Mutating a nanobody against a PilZ domain-containing protein

The target is a PilZ domain-containing protein from a Gammaproteobacteria bacterium: MTNFSDKPFREKRLFPRIVTQCQVLYRTPESKGWNVARLVDFSAIGMRIECDELLLLETPLSLQVKPCEDKVIPAISAEGRVVRCEPNADLRYEIACKLTKVSPA

The starting nanobody, numbered sequentially along its chain, is: QVQLQESGGGLVQAGGSLRLSCAVSGSVLIILEMDWYRQAPGKQRELVASLSVMGNIDYADSVKGRFTITRDNAKNTVYLQMNSLKPEDTAVYYCHANVLRRGGTGEFGDYWGQGTQVTVSS

The two are predicted to dock like this:
């Protein structure tokens, strides 16, 4: 069982004082190349990224997380799909992606 | 093939301090979360402290200001510094980690240590 249904809801810091510097490269089936996003969160339930484009729900994504020393995150290759897309205050989009495959890059 | 090993438990007088350690070993690609839980006799297991790979920290209200969770990334080890201990803190303390194992196809696993007894006497 990979999820804890009995874990309490946790307050998240939406504007990180430990600001992630981690880049995530992503592609959709429509992409001509790799697009750049910022890693917002990474957990057992998936990955959240911030990017410049609206992505429709259920859009397949290929993801490459660049190494992120201060978060102990190595290079990771992943596949998943969009489960949420919401605009944020900076005219960017916060995308929640459910991961279906994760491996070393 | 992921293993968690706790240490640092014991008997201490009220007002004292203990530091628990939990070392993670085995075929680990990334540790997404490391937590401490505790369970007193006749009670349900409860979250004490949590530390995510993103650096987010959460504490149970009953331990805020007294307990501090930290990690040593080079050693894949998490610590729980417990200060101002009270008899109510008496419990078996369990380390938990949410881990992506090396060599899998994206499987996240939950792994638990065997527990370490903390007993706080009056």
């Amino acid at each position: 069982m990979t999820n804890f249904s009995d874990k309490p809801f946790r307050e998240k810091r939406l504007f990180p004082r430990i600001v992630t510097q981690c880049q995530v490269l992503y592609r959709t089936p429509e992409s001509k190349g790799w697009n750049v996003a910022r890693l917002v969160d990474f957990s057992a339930i998936g990955m959240r990224i911030e990017c410049d484009e609206l992505l429709l729900l259920e859009t397949p994504l290929s993801l490459q997380v660049k190494p992120c020393e201060d978060k102990v995150i190595p290079a990771i290759s992943a596949e998943g799909r969009v489960v949420r897309c919401e605009p944020n205050a900076d005219l960017r989009y916060e995308i929640a992606c459910k991961l279906t495959k994760v491996s070393p890059a | 093939q992921v293993q968690l090993q706790e240490s640092g438990g014991g008997l201490v007088q009220a007002g004292g301090s203990l530091r628990l350690s939990c070392a993670v070993s085995g075929s680990v690609l990334i540790i997404l979360e490391m937590d401490w839980y505790r369970q007193a006799p006749g009670k349900q297991r409860e979250l004490v402290a949590s530390l995510s790979v993103m650096g987010n920290i959460d504490y149970a209200d009953s331990v805020k200001g007294r307990f501090t969770i930290t990690r040593d990334n080079a050693k894949n080890t998490v610590y729980l510094q417990m200060n101002s201990l009270k008899p109510e803190d008496t419990a078996v303390y369990y380390c938990h980690a949410n881990v992506l194992r090396r060599g899998g196809t994206g499987e996240f696993g939950d792994y638990w240590g065997q527990g370490t007894q903390v007993t706080v006497s009056s």

All structures and binding effects here are computed predictions, not experimental findings.

The first variant is L29Y/N56H. In CDR1, Leu29 rests on target Pro104, while Asn56 in CDR2 has no steady partner. The predicted outcome is a gain in binding, making this the running best. In a shifted pose, Tyr29 covers target Pro74, Ile76 and Pro104 and hydrogen-bonds to the Ala75 backbone, while His56 hydrogen-bonds to target Asp41. Either mutation could be responsible.

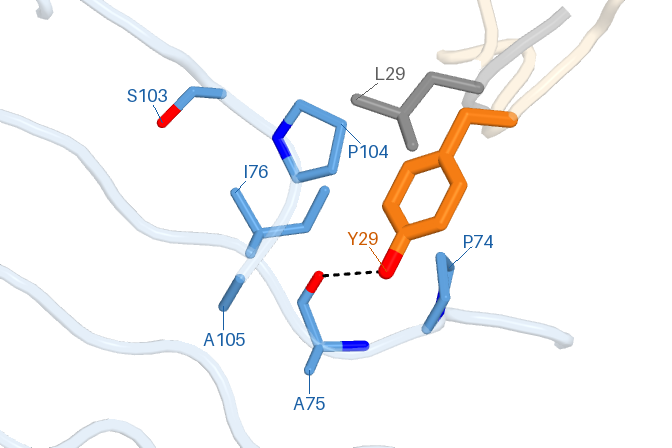
L29Y near target Pro74, Ala75, Ile76 and Pro104, with the old side chain gray, the new one orange and target residues blue. Each close-up shows one of several predicted models, with close polar atoms joined by dashes; the text goes by what most predictions agree on, which may be fewer bonds.

Y29Q/D58S replaces that tyrosine and Asp58 in CDR2, which grazes target Asn3 and Phe4. Our model suggests that the pair severely hinders recognition. No reliable pose emerges, perhaps because glutamine cannot cover the nonpolar patch as a ring does.

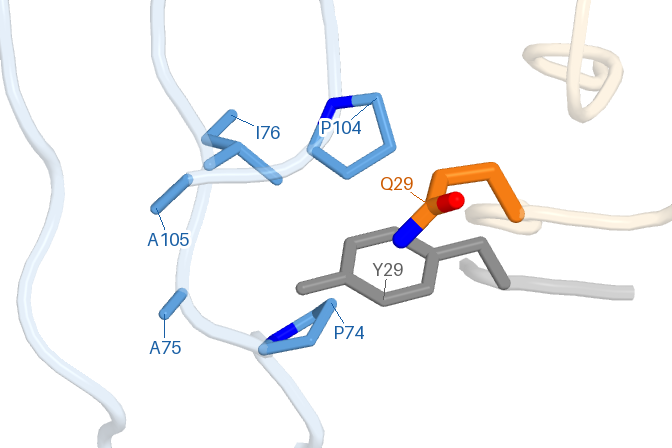
Y29Q near target Pro74, Ile76 and Pro104.

L32F/I57L changes CDR1's Leu32, which touches target Phe42 and Ser43, and CDR2's Ile57, which has no steady contact. Per the model, binding moves neither up nor down, so the running best stays. Phe32 adds target Ala44, but the pose shifts and contacts elsewhere disappear, possibly cancelling the benefit.

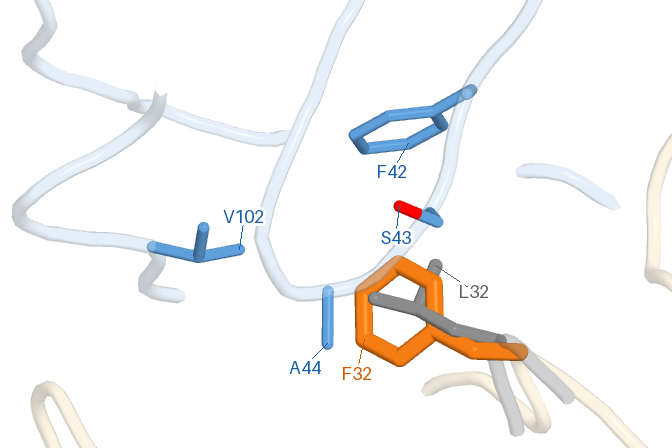
L32F near target Phe42, Ser43 and Ala44.

Y29L/E33N takes the tyrosine off target Pro74, Ile76 and Pro104 and changes CDR1's Glu33, which lacks a steady partner. The predicted outcome is a large loss of binding, with no dependable pose. Leucine lacks both ring and hydroxyl, though E33N may also hurt.

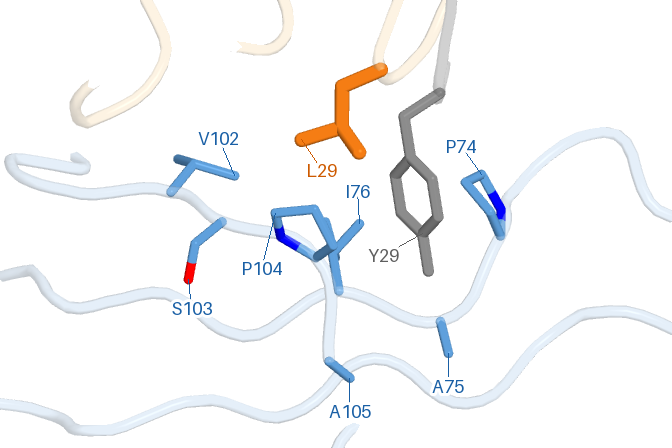
Y29L near target Pro74, Ala75, Ile76 and Pro104.

In I30M/L32F, both in CDR1, Ile30 starts against target Ile73 and Pro74, and Leu32 against target Phe42 and Ser43. Our model suggests that the pair enhances recognition, and it becomes the running best. The pose shifts, Met30 additionally reaches target Phe42 and Ile76, and Phe32 adds target Ala44. Since L32F brought no gain alongside I57L, the long, flexible methionine probably matters, alone or with Phe32.

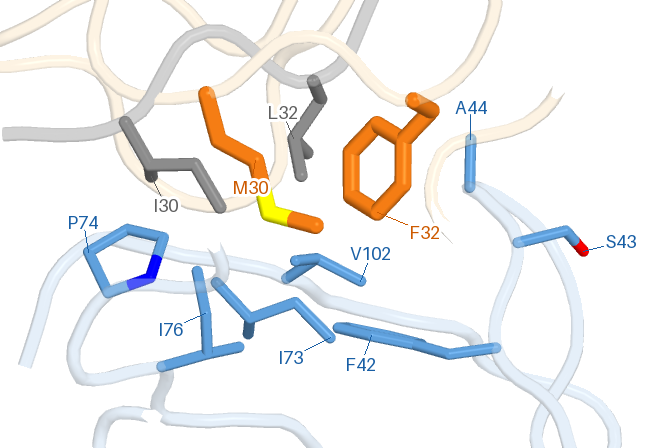
I30M/L32F near target Phe42, Ala44, Ile73, Pro74 and Ile76.

F32Y/G104S alters the ring lying on target Phe42, Ser43 and Ala44, and CDR3's Gly104, which brushes target Pro104. Per the model, binding moves downward from the running best. Tyr32 hydrogen-bonds to the target Phe42 backbone but loses Ala44, while Ser104 stays peripheral. The new bond may not repay the cost of stripping water from the hydroxyl.

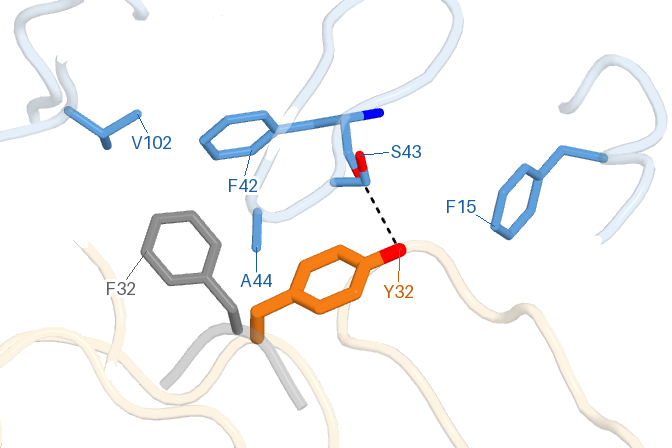
F32Y near target Phe42, Ser43 and Ala44.

V53M/G104L enlarges CDR2's Val53, which touches target Ile73, and the same outlying glycine. The predicted outcome is a loss of binding. Met53 adds target Phe42 and Leu104 finds no steady partner, so the contacts do not explain the decline.

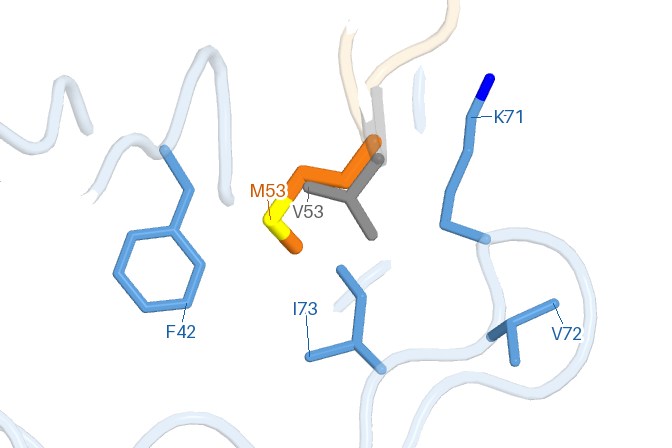
V53M near target Phe42 and Ile73.

M30I/H56G replaces Met30, which spans target Phe42, Ile73, Pro74 and Ile76, and His56, which now lies against target Phe15 and Ile18. Our model suggests that this hinders recognition. Ile30 loses target Phe42 and Ile76, and Gly56 only skims the surface, so both may contribute.

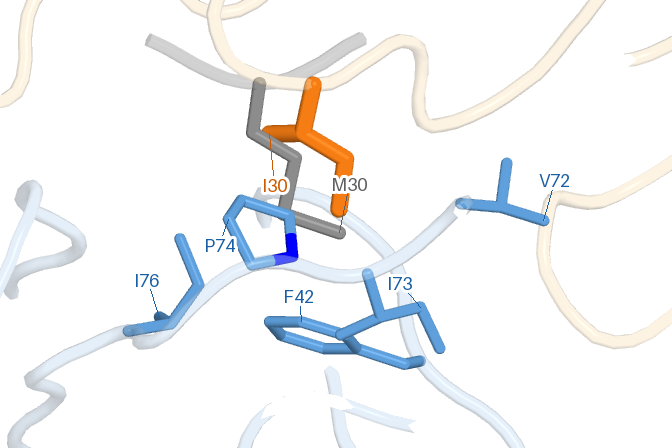
M30I near target Phe42, Ile73, Pro74 and Ile76.

Y29L/H56A removes the tyrosine from the target patch around Pro74 and the histidine from target Phe15 and Ile18. Per the model, binding moves sharply downward. In a shifted pose, Leu29 loses target Pro74 and the Ala75 hydrogen bond, and Ala56 keeps only target Phe15. Binder Met54 also loses its backbone hydrogen bond to target Lys71, suggesting that the rings help position neighboring residues.

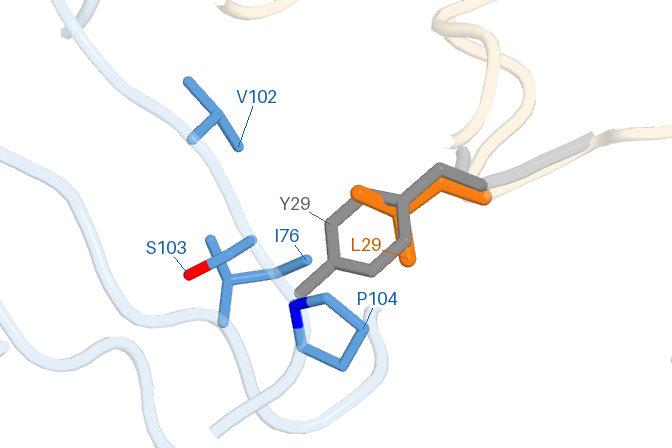
Y29L near target Ile76 and Pro104, with the old binder laid onto the new pose.

Y29D/G104A again changes Tyr29 and Gly104, which respectively cover and graze target Pro104. The predicted outcome is a large loss of binding, and the model cannot place the nanobody reliably. A short, charged aspartate probably suits the proline and isoleucine surface poorly.

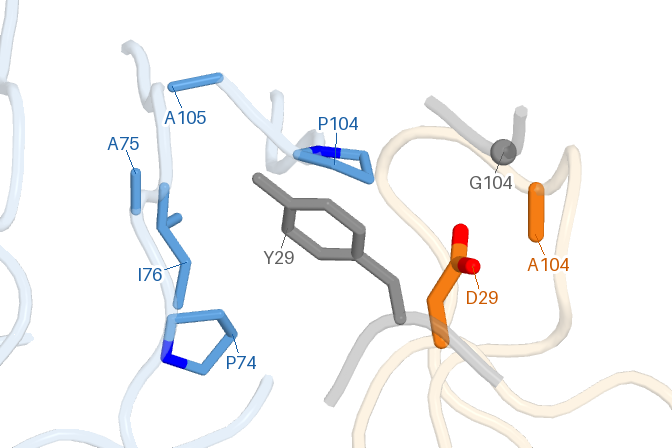
Y29D/G104A near target Pro74, Ile76 and Pro104.

S50W/V53M changes two CDR2 residues: Ser50, without a steady contact, and Val53, beside target Ile73. Our model suggests that this hinders recognition. Yet Trp50 reaches target Phe9, Arg10, Arg13 and Phe15, and Met53 again adds target Phe42. More contact is not automatically better. Both V53M variants decline, hinting that methionine crowds this position.

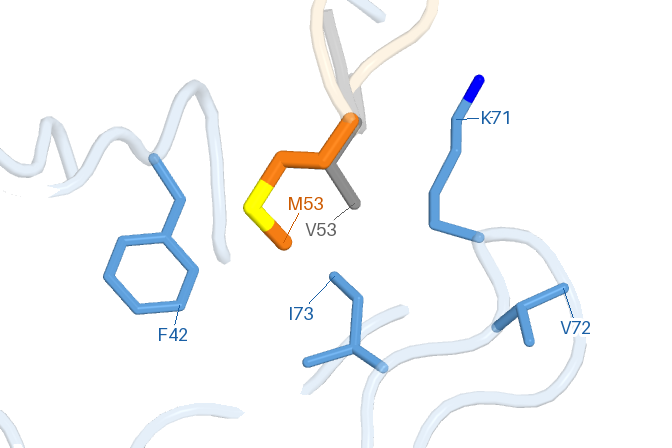
V53M near target Phe42, Lys71, Val72 and Ile73.

D35A/G104D changes CDR1's Asp35, which brushes target Lys7, and Gly104, at the edge of target Pro104. Per the model, binding is essentially unchanged, and the running best stays. Neither new residue makes steady contact, suggesting that these positions contribute little.

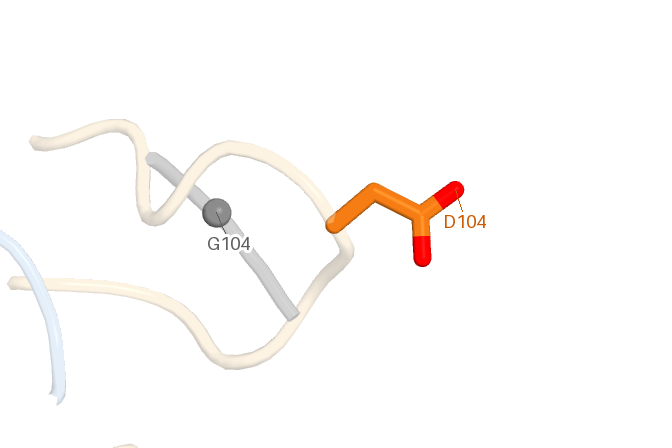
G104D, with the old binder laid onto the new pose and no target residue close enough to draw.

M30I/D110E replaces the methionine bridging target Phe42, Ile73, Pro74 and Ile76, and CDR3's Asp110, which grazes target Lys7. The predicted outcome is a loss of binding. Glu110 has no steady partner, and Ile30 again falls short of target Phe42 and Ile76, strengthening the case for methionine's reach.

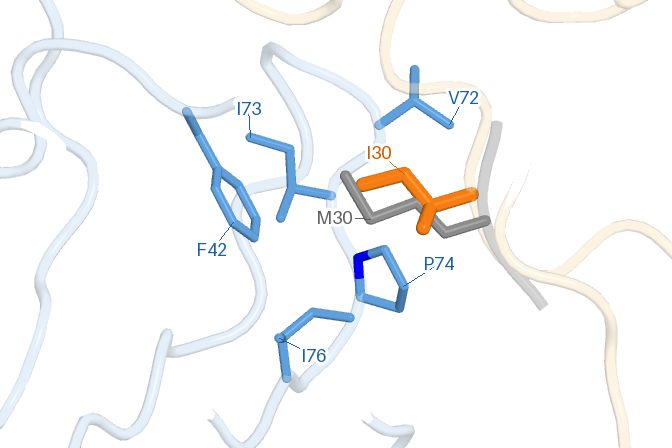
M30I near target Phe42, Ile73, Pro74 and Ile76.

N98S/F108M lies in CDR3, where Asn98 skims target Ala44 and Phe108 presses against it. Our model suggests that the pair enhances recognition, and it becomes the running best. Ser98 and Met108 keep those same relationships, and His56 loses target Phe15, so the contacts explain neither the gain nor which mutation supplies it.

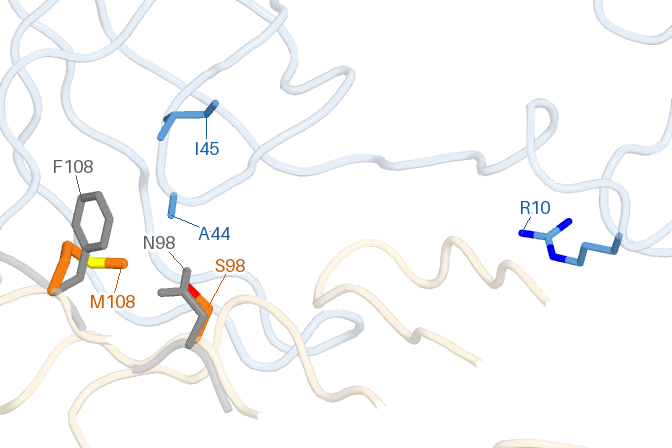
N98S/F108M near target Arg10, Ala44 and Ile45.

Y29W/M54F enlarges Tyr29, on the target patch around Pro74, and CDR2's Met54, which touches target Thr20, Leu39, Asp41 and Phe42 and bonds through its backbone to Lys71. Per the model, binding moves steeply downward, with no trustworthy pose. Tryptophan lacks tyrosine's hydroxyl and phenylalanine lacks methionine's flexibility, so either could spoil the fit.

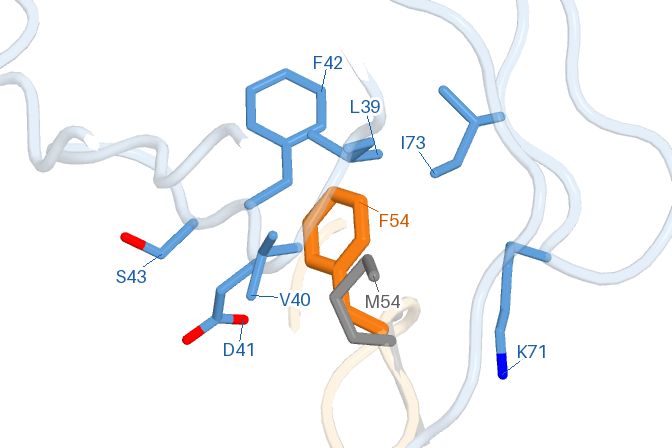
M54F near target Leu39, Asp41, Phe42 and Lys71, with the variant laid onto the earlier design's pose.

Y29R/F32Y changes the same tyrosine and Phe32, which now touches target Val102 as well as Phe42, Ser43 and Ala44. The predicted outcome is a large loss of binding, and the pose is uncertain. The earlier F32Y variant fell less far, so placing arginine's charge on a nonpolar patch is probably the greater problem.

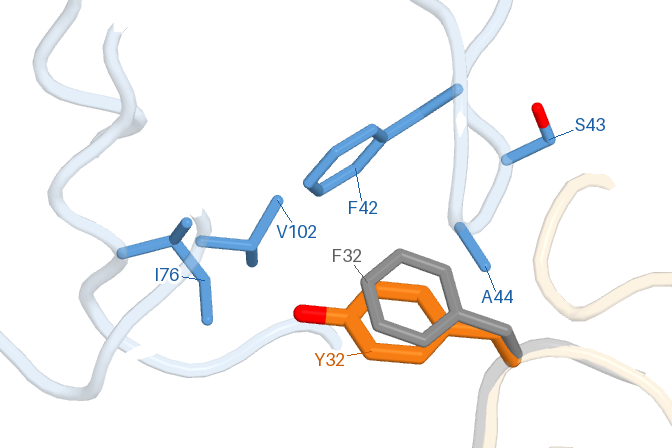
F32Y near target Phe42, Ala44 and Val102, with the variant laid onto the earlier design's pose.

F32Y/I57L pairs the same change to Phe32 with one at Ile57, which still has no steady contact. Our model suggests that this hinders recognition. Tyr32 loses target Val102, and binder Met54 and Leu100 lose target Thr20 and Pro104, respectively. Because I57L appeared in a neutral variant, the added hydroxyl is the likelier cause.

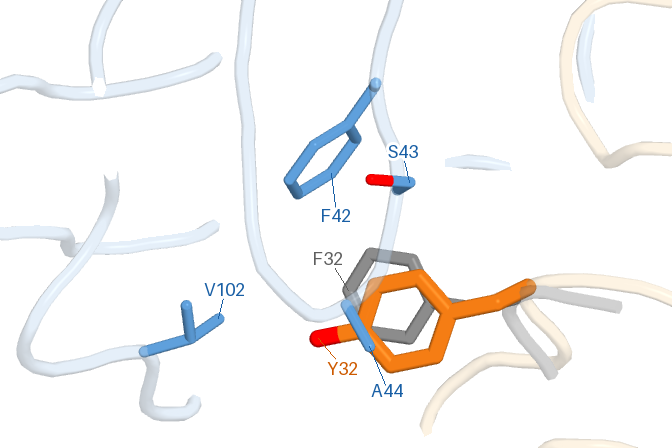
F32Y near target Phe42, Ser43, Ala44 and Val102.

F32L/R101L shrinks the ring spanning target Phe42, Ser43, Ala44 and Val102 and replaces CDR3's Arg101, which brushes target Pro104. Per the model, binding moves downward. Leu101 remains peripheral, Leu32 loses target Ala44 and Val102, and His56 loses its hydrogen bond to target Asp41. Leucine is probably too small for position 32 in this design.

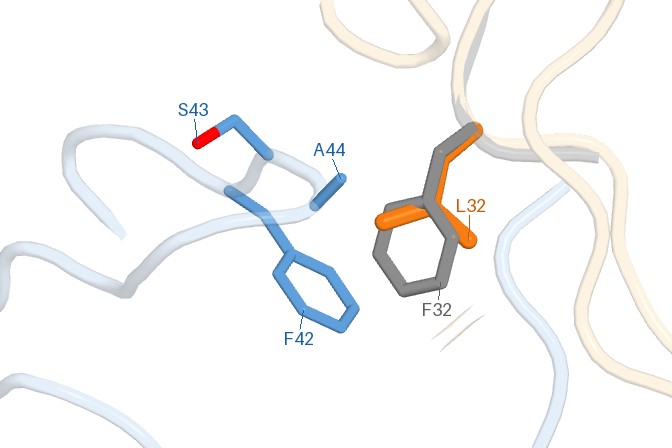
F32L near target Phe42, Ser43 and Ala44, with the old binder laid onto the new pose.

The best design overall carries L29Y/I30M/L32F/N56H/N98S/F108M. It has a confidently modelled interface and is predicted to bind far better than the start: QVQLQESGGGLVQAGGSLRLSCAVSGSVYMIFEMDWYRQAPGKQRELVASLSVMGHIDYADSVKGRFTITRDNAKNTVYLQMNSLKPEDTAVYYCHASVLRRGGTGEMGDYWGQGTQVTVSS

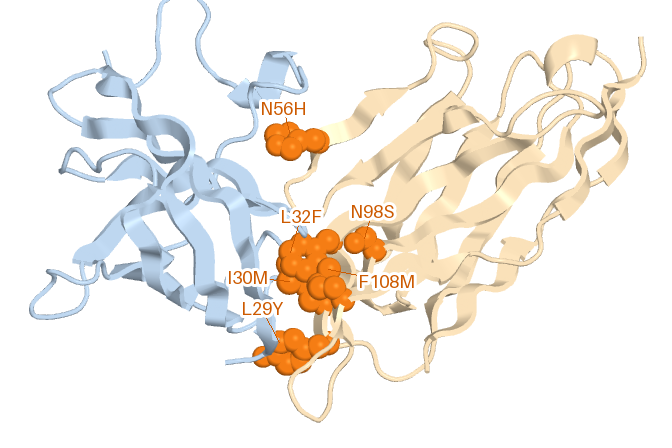
The final complex, with the target pale blue, the binder pale orange and side chains that differ from the start as orange spheres.

The predictions favor a largely nonpolar interface led by CDR1. Tyrosine at binder position 29 covers target Pro74, Ile76 and Pro104 and bonds to the Ala75 backbone. Every variant replacing it fares far worse, although each carries a second mutation. Position 30 favors a long, flexible methionine reaching target Phe42 and Ile76, and position 32 a ring without a hydroxyl, spanning target Phe42, Ala44 and Val102.

In support, the binder keeps a compact Val53 against target Ile73, Met54 across target Leu39, Asp41 and Phe42, and His56 bonded to target Asp41. Framework Asn73 meets target Val72, Leu100 lies along target Val102 to Pro104, and Ser98 and Met108 are favored as a pair near target Ala44. The predictions argue against charged or ringless side chains at 29, isoleucine at 30, tyrosine or leucine at 32, very small residues at 56, and extra bulk at 53 or 54, even where it adds contacts.